# Tuning a nanobody against Brevundimonas lysozyme

The target is a lysozyme from Brevundimonas, and the binder is a 115-residue nanobody (VHH). Every structure and outcome here is a computed view of the interface, and none is a laboratory measurement.

Target sequence: MRDSPVSESVRPDLEQLPVSDTNRPRLKVSRAGIVLIKSFESFRPRAVQRDDGRWVIGYGHTASAREGLTVGEQDAELLLQYDLLPVVKALNEEVGVGLNQHQFDALASFAVSVSVERFLASDVLQRLNAGHAGEAADALVGWPESPSPDNALRRRAAERALFVADPASPVLA

Starting design: QLQLVESGGGLVQAGGSMRLSCAASRNIFPFYMGWHRQAPGKQRELVAKIFLGNTDYADSVKGRFTISRDNTKNTVYLQMNSLKVEDTAVYYCAANIGQTVKDYWGQGTQVTVSS

Predicted starting complex, target first:
Amino acid sequence: MRDSPVSESVRPDLEQLPVSDTNRPRLKVSRAGIVLIKSFESFRPRAVQRDDGRWVIGYGHTASAREGLTVGEQDAELLLQYDLLPVVKALNEEVGVGLNQHQFDALASFAVSVSVERFLASDVLQRLNAGHAGEAADALVGWPESPSPDNALRRRAAERALFVADPASPVLA
Amino acid sequence: QLQLVESGGGLVQAGGSMRLSCAASRNIFPFYMGWHRQAPGKQRELVAKIFLGNTDYADSVKGRFTISRDNTKNTVYLQMNSLKVEDTAVYYCAANIGQTVKDYWGQGTQVTVSS
Repeated sequence: MRDSPVSESVRPDLEQLPVSDTNRPRLKVSRAGIVLIKSFESFRPRAVQRDDGRWVIGYGHTASAREGLTVGEQDAELLLQYDLLPVVKALNEEVGVGLNQHQFDALASFAVSVSVERFLASDVLQRLNAGHAGEAADALVGWPESPSPDNALRRRAAERALFVADPASPVLA
Repeated sequence: QLQLVESGGGLVQAGGSMRLSCAASRNIFPFYMGWHRQAPGKQRELVAKIFLGNTDYADSVKGRFTISRDNTKNTVYLQMNSLKVEDTAVYYCAANIGQTVKDYWGQGTQVTVSS
């Protein structure tokens, strides 16, 4: 009988799990990663209806958005951090290679933009897990976009630039 | 899953005050949180709800009741002032994510207002 989905039990009888997976540090999106995402998501202090009929508020939040809602910028950032939880989970669990903080933040911006489902099915993830980080960076900027091409291209380019940045170099906070 | 546990109910004289608490088993920040009540023989009715800084109240309690939340304690409160006998009911805490998600309910706490 399995414990709750939140509880991940450590048991002596676990199958031969890769040691590298259990030894990798789990990361979170850094301040710089949040700033990157916010630079491309418009702040909406009032709920706005998209063309598809769905409501959006804050920095791209849709799940609880309804007509007539308002939000302050501090709460909008908290909603963004909530929306990033499944992204962070997916990155920590499904990327089978080590990531530095810049790479993690760049992928988080990408995955929240295109959806976790599309990220998990992407050439970006496939090439990452094959150990080909340079090809993964190229796949980021080659991502097929359908909405605003100019904004999407700038975002993918900024994500690639962060992804390939020297891990020792500081980035904007 | 989200579990909700109400507390703070009991007996109070008319004109008195009482604060109900609803402790959640996990982070409530993304949920619409609300208080409902059901008097004997009546349908359950919304009393107050809160999402982020947005609040809404039933007309019968406006000015007397205040809903608030403490995200650090995963708790929602209902401060009830100037209580009336007609406020006597079982009060339920409820939560939902507003577009697609099933409602979560607590077990309820009895509030009895005596004259």

Residues are numbered sequentially along each chain, without an antibody numbering scheme.

The starting design sits across a target loop, which carries S64, R66 and L69 through V71, and a helical surface presenting D75, L78, L79 and Y82. In the binder's CDR1, F29 lies against target D75, L78 and L79. Binder P30 touches target Y82 and hydrogen-bonds through its backbone to target S64. Binder Y32 rests on target S64, R66 and L69, and bonds to the S64 backbone.

In CDR2, F51 covers target S64 and L69, while L52 meets target V71 and L79. Binder N54 touches target L69 and hydrogen-bonds to target T70, and binder K49 lies near the similarly charged target R66. In CDR3, N96 and the G98 backbone hydrogen-bond to that arginine, and Q99 bonds to the target backbone at T62 and A65.

Each mutant is made from, and compared with, the best design so far, called the parent. All edits are in the binder.

## 1. L52→W

L52→W is expected to weaken binding. The CDR2 leucine bridges target V71 in the loop and L79 in the helix, whereas the tryptophan mutant has no reliable placement on the target. Both side chains are hydrophobic, so the trouble may be the size and shape of the indole ring. The parent keeps L52.

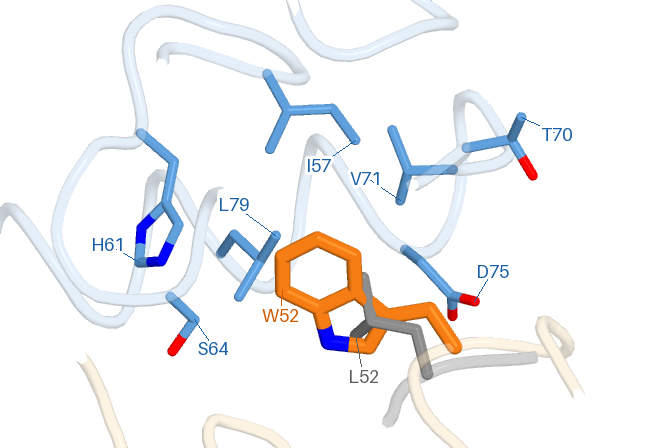
L52→W near target V71, D75 and L79, with the old side chain in gray, the new one in orange and target residues in blue. Throughout, dashed lines are the polar contacts of just the one model drawn; the text follows the consensus of the predictions, so the two can differ.

## 2. F29→D

Comparing F29→D with the parent, predicted binding favors the parent. In CDR1, phenylalanine lies against target D75, L78 and L79, and with aspartate the binding mode becomes uncertain. A small acid would probably cover the leucines poorly and could be repelled by target D75. The edit is dropped.

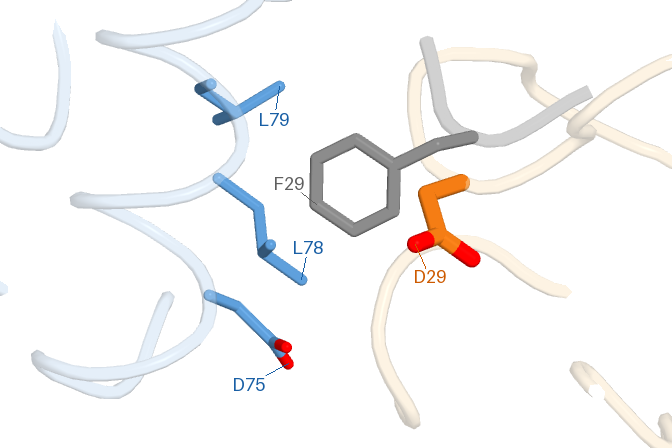
F29→D beside target D75, L78 and L79.

## 3. F51→T

F51→T seems to diminish modelled affinity. The CDR2 ring spans target S64 and L69 in the parent, but the mutant cannot be positioned with confidence. Threonine likely offers too little nonpolar surface to cover this part of the loop, and F51 stays.

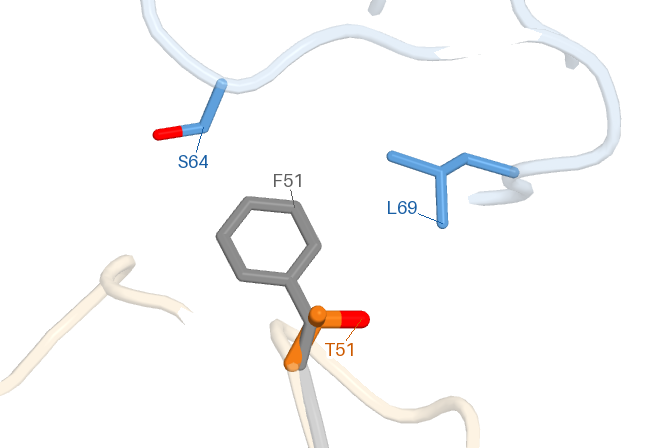
F51→T near target S64 and L69, with the mutant laid onto the parent's pose.

## 4. P30→G and N54→F

Once P30→G and N54→F are made, the predicted interaction is undermined. In the parent, P30 meets target S64 and Y82, while N54 touches target L69 and bonds to the backbone and side chain of target T70. The mutant gives no dependable arrangement to compare.

Glycine may loosen CDR1, and the phenylalanine side chain cannot replace the asparagine's hydrogen bonds in CDR2. Either could be responsible, and neither edit is kept.

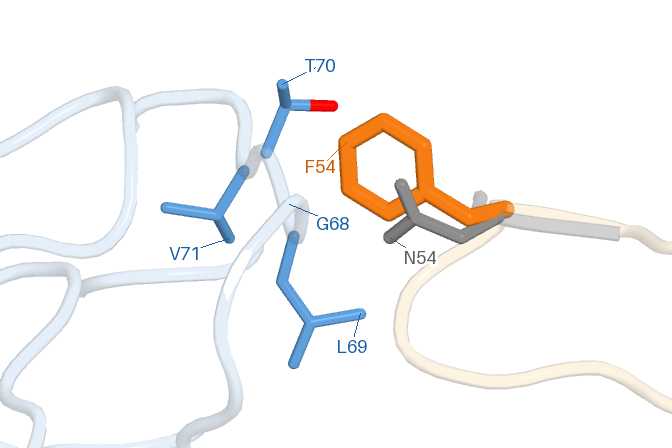
N54→F near target L69, T70 and V71, with the mutant superimposed on the parent's pose.

## 5. F51→K

F51→K is expected to reduce binding. The ring's contacts with target S64 and L69 give way to an unsettled model of the complex. Lysine is longer than threonine but also lacks a broad, flat face, which may be what this site needs. Its positive charge could be a further liability near target R66. The parent is unchanged.

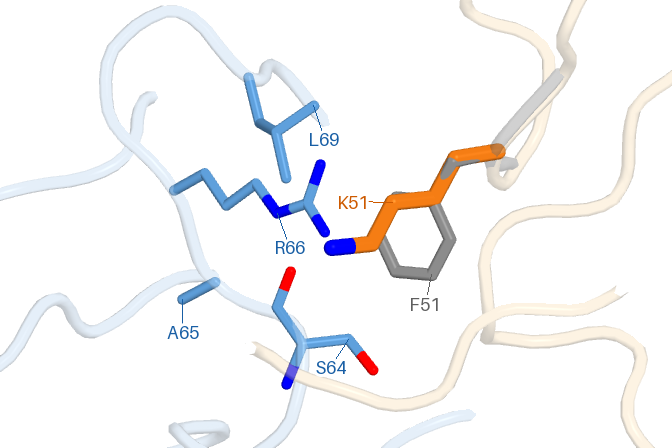
F51→K near target S64, R66 and L69, with the mutant placed in the parent's pose.

## 6. P30→W and F51→E

Set P30→W and F51→E against the parent, and the computed advantage goes to the parent. Proline's contacts with target S64 and Y82 and phenylalanine's with target S64 and L69 have no trustworthy counterparts in the mutant.

Glutamate might complement nearby target R66, but it is a poor substitute for a ring lying on leucine. Tryptophan adds bulk and removes proline's backbone constraint. Their effects cannot be separated, and both are discarded.

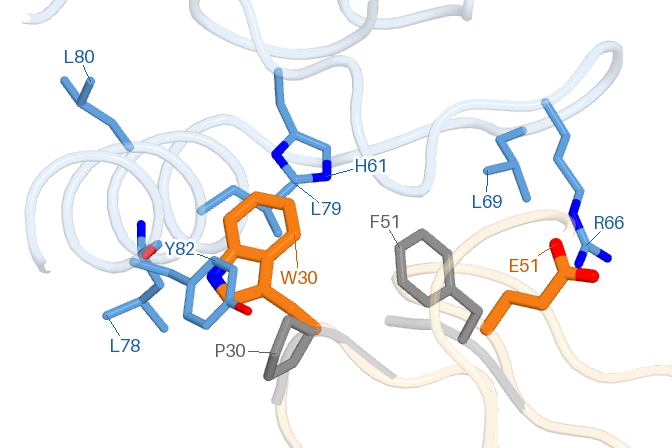
P30→W and F51→E near target R66, L69, L79 and Y82, overlaid on the parent's pose.

## 7. F29→W and P30→V

F29→W with P30→V appears to lower predicted affinity. The original CDR1 pair covers the target helix at D75, L78, L79 and Y82, while the mutant's position is unresolved. Both replacements are hydrophobic, which suggests that side-chain shape or loop conformation also matters here. The starting design remains the parent.

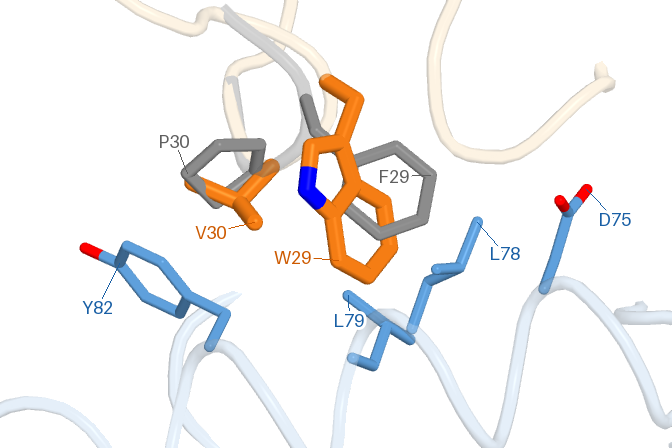
F29→W and P30→V beside target D75, L78, L79 and Y82, shown in the parent's pose.

## 8. Q99→S and V101→K

With Q99→S and V101→K in place, the modelled interaction is strengthened. In CDR3, glutamine bonds to the target backbone at T62 and A65, whereas serine only grazes target A63. Position 101 has no consistent target contact as either valine or lysine. The bond from the binder's P30 backbone to target S64 also disappears.

These contacts do not explain the gain, and neither edit can be credited alone. Both are carried forward in the new parent.

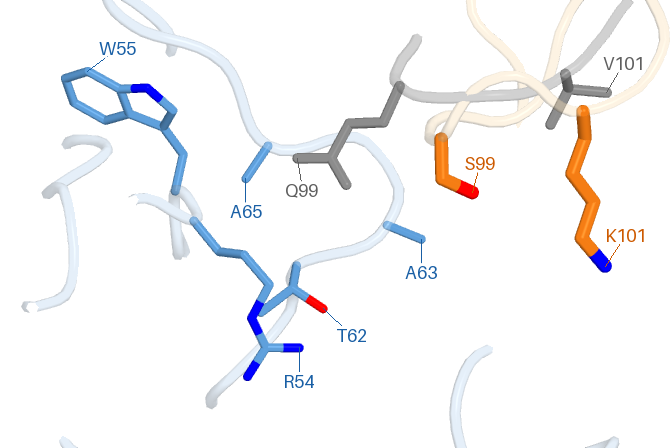
Q99→S and V101→K with target T62, A63 and A65.

## 9. N27→I

N27→I is expected to weaken binding. In the current parent, this CDR1 asparagine hydrogen-bonds to target Y82. Isoleucine has no polar side-chain group and finds no lasting partner.

The binder also shifts, so that its F31 meets target H61, S64 and L79 while its F29 leaves target D75, L78 and L79. The new contacts apparently do not make up for those lost. N27 is retained.

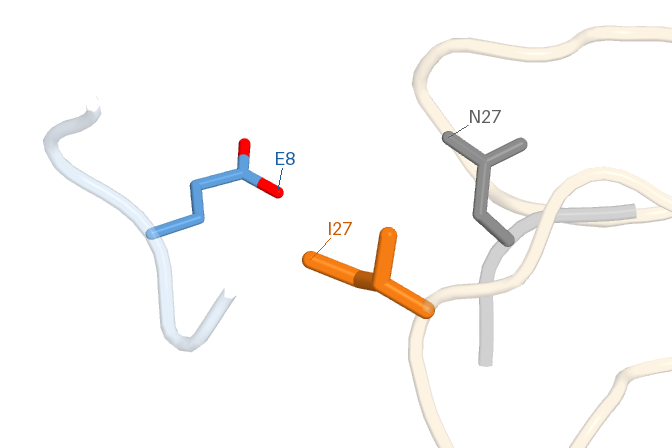
N27→I with target E8, with the parent laid onto the mutant's pose.

## 10. N96→E

Between N96→E and the parent, predicted binding favors the mutant by a wide margin. Although N96 bonds to target R66 in the starting design, it has no stable contact in the current parent. Glutamate at this CDR3 position forms a salt bridge with that arginine.

The longer reach and negative charge plausibly account for the gain, and the acid may also offset the repulsion between binder K49 and target R66. This mutant becomes the parent.

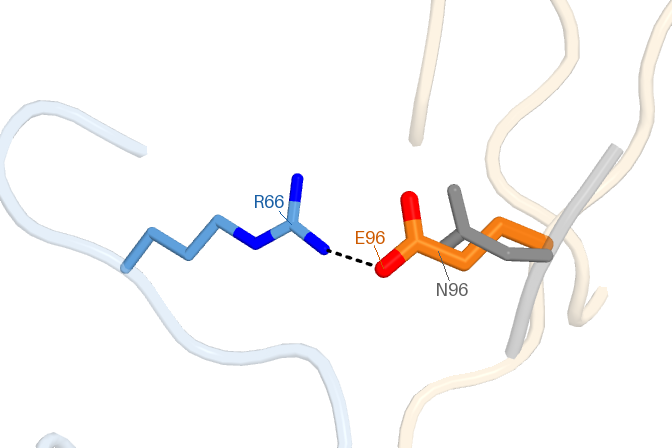
N96→E beside target R66.

## 11. L52→M

L52→M seems to reduce computed affinity. Methionine keeps the leucine's contact with target L79 but loses target V71. Elsewhere, binder Y32 parts from target L69, and the binder's G98 backbone loses the hydrogen bond it makes to target S64 in this parent.

Together with the tryptophan result, this suggests that leucine's compact, branched shape suits the space between loop and helix. L52 stays.

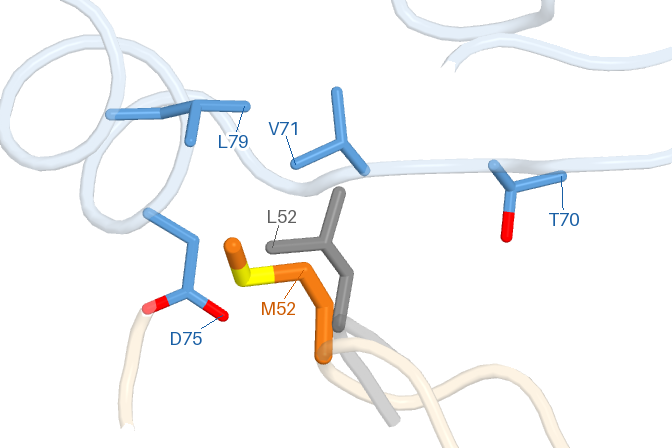
L52→M near target T70, V71, D75 and L79.

## 12. N27→S and P30→E

After N27→S and P30→E, the predicted interaction is weaker. Serine preserves the hydrogen bond to target Y82, and glutamate rests against that tyrosine as proline does. Binder S99 even gains a backbone-to-backbone bond with target A63.

The contacts leave the decline unexplained. Losing proline's rigidity or adding charge near the target helix might contribute, but P30→E is not tested alone. Neither edit is adopted.

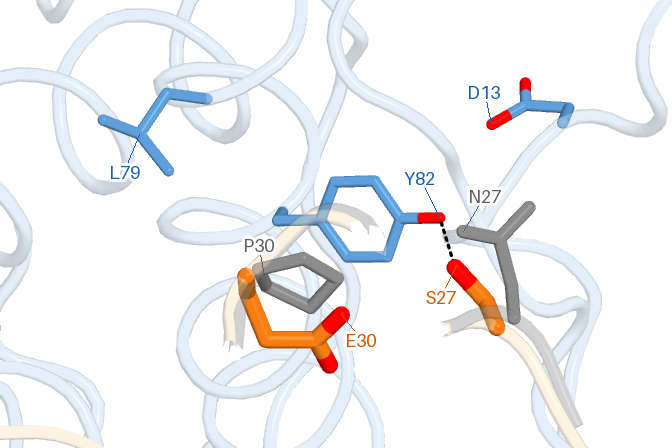
N27→S and P30→E with target D13, L79 and Y82.

## 13. G98→E

G98→E is expected to impair binding. The CDR3 glycine bonds through its backbone to target S64. Glutamate instead lies against that serine and forms a salt bridge with target R66, while binder Y32 loses contact with target L69.

Because binder E96 already pairs with the arginine, another acid may add little while disturbing the local fit. A new salt bridge has to be weighed against what it displaces. The parent keeps G98.

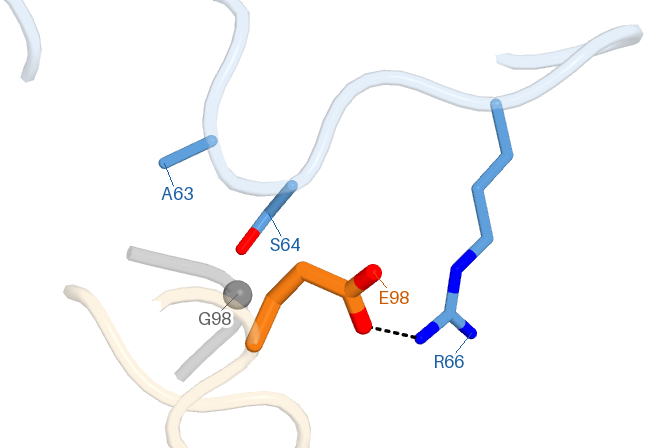
G98→E near target A63, S64 and R66.

## 14. F29→M and N54→L

When F29→M and N54→L are compared with the parent, the parent has a large lead in predicted binding. Its F29 spans target D75, L78, L79 and Y82, and its N54 touches target L69 and bonds to target T70. No convincing placement emerges for the mutant.

Methionine lacks the flat ring, and leucine, though close to asparagine in size, lacks the hydrogen-bonding amide. The pair may loosen the hold on helix and loop together, with each edit's share unknown. Both are dropped.

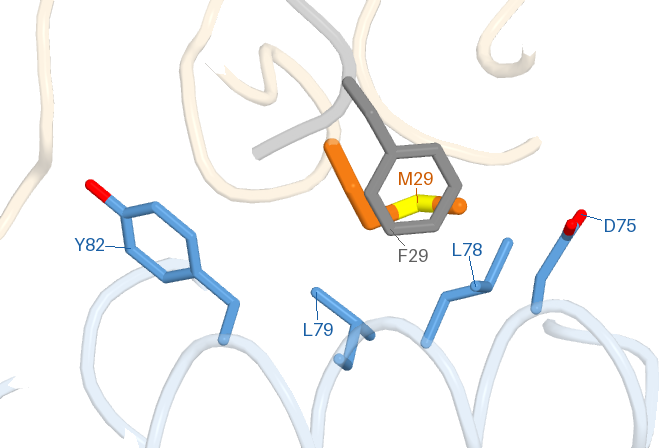
F29→M beside target D75, L78, L79 and Y82.

## 15. P30→L and N54→S

P30→L with N54→S seems to diminish modelled affinity sharply. The parent sets P30 against target Y82 and N54 against target L69 and T70, but the mutant's orientation is too uncertain to assign contacts.

Serine is polar, yet may be too short to reproduce the asparagine's bonds, while leucine frees a backbone that proline restrains. Either or both could matter, and the parent stands.

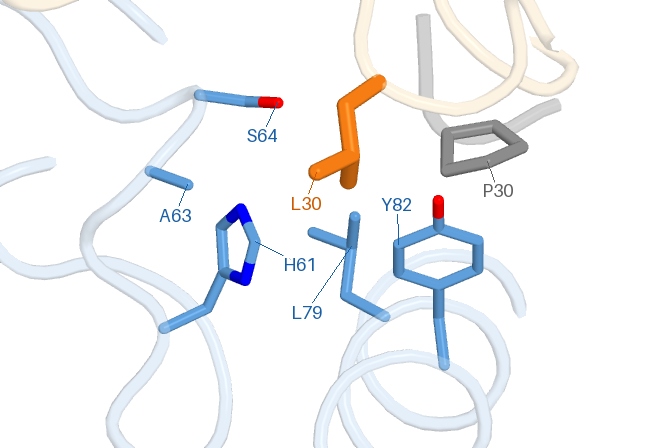
P30→L near target H61, S64, L79 and Y82.

## 16. F51→A

Once F51→A is made, the computed interaction is severely undermined. Where phenylalanine covers target S64 and L69, alanine merely brushes L69. The binder moves, losing the hydrogen bonds from its N27 to target Y82 and from its G98 backbone to target S64.

A CDR2 edit thus reaches both other binding loops. With the threonine and lysine results, this suggests that the ring helps seat the whole nanobody. F51 is retained.

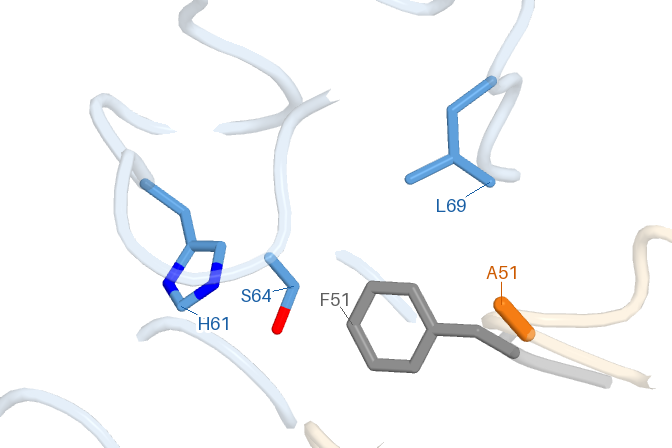
F51→A near target H61, S64 and L69.

## 17. R26→Y

R26→Y is expected to weaken binding. Neither residue makes a persistent target contact from this CDR1 position, although the mutant loses the bond between the binder's G98 backbone and target S64. Direct contacts at the edited site offer no explanation, so an indirect effect of charge or loop shape is possible. The edit is not kept.

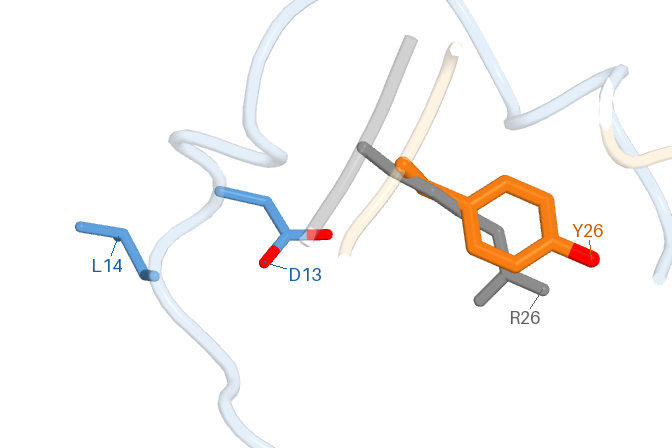
R26→Y with target D13 and L14.

## 18. R26→K and Y32→I

R26→K and Y32→I against the parent come out roughly tied in predicted binding. Lysine keeps the positive charge at position 26 and likewise has no regular target partner. Isoleucine retains the tyrosine's contact with target S64 but gives up target R66 and L69. Meanwhile, binder D56 gains a salt bridge with target R66.

That bridge may compensate for the smaller contact surface, though the edits are not tested separately. With no clear gain, the parent stays.

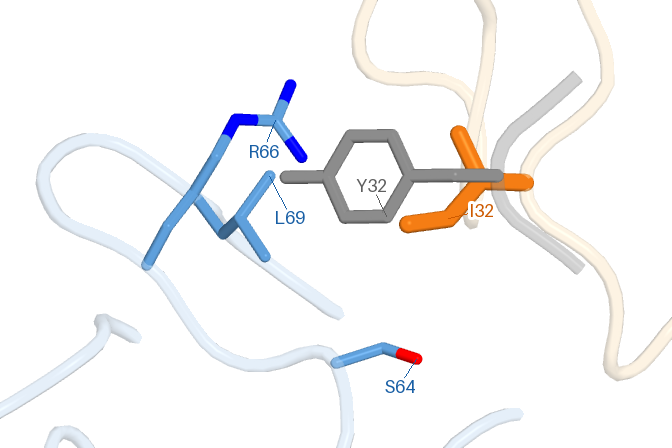
Y32→I near target S64, R66 and L69.

## The resulting design and what the target favors

The best design overall is mutant 10, which carries N96→E, Q99→S and V101→K. Its predicted binding is far better than that of the starting design, and its interface is modelled with moderate confidence.

Final sequence: QLQLVESGGGLVQAGGSMRLSCAASRNIFPFYMGWHRQAPGKQRELVAKIFLGNTDYADSVKGRFTISRDNTKNTVYLQMNSLKVEDTAVYYCAAEIGSTKKDYWGQGTQVTVSS

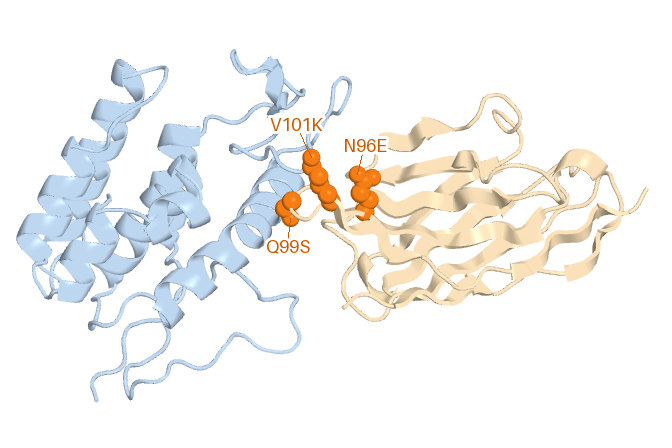
The final complex, with the target in pale blue, the binder in pale orange and the side chains that differ from the start as orange spheres.

The predictions favor a closely fitted hydrophobic patch spanning the target's helix and loop. Binder F29 supplies a ring against target L78, L79 and Y82, binder F51 supplies another over target S64 and L69, and the branched L52 links target V71 to L79. Single edits argue against an acid at binder position 29, small or positively charged residues at 51, and tryptophan or methionine at 52.

Beside that patch, the predictions favor an acidic partner for target R66, with binder E96 giving the clearest gain. A further acid at binder position 98 is disfavored relative to glycine. Binder S99 and K101 are favored as a pair, for reasons the contacts do not reveal.

At the edges, the models support a hydrogen-bonding side chain at binder position 27 for target Y82, and arginine over tyrosine at 26. Binder Y32 appears replaceable by isoleucine, at least alongside R26→K. Keeping binder P30 against target Y82 and binder N54 bonded to target T70 is the cautious choice: every mutant that changes either is predicted to bind less well, although neither is ever changed alone.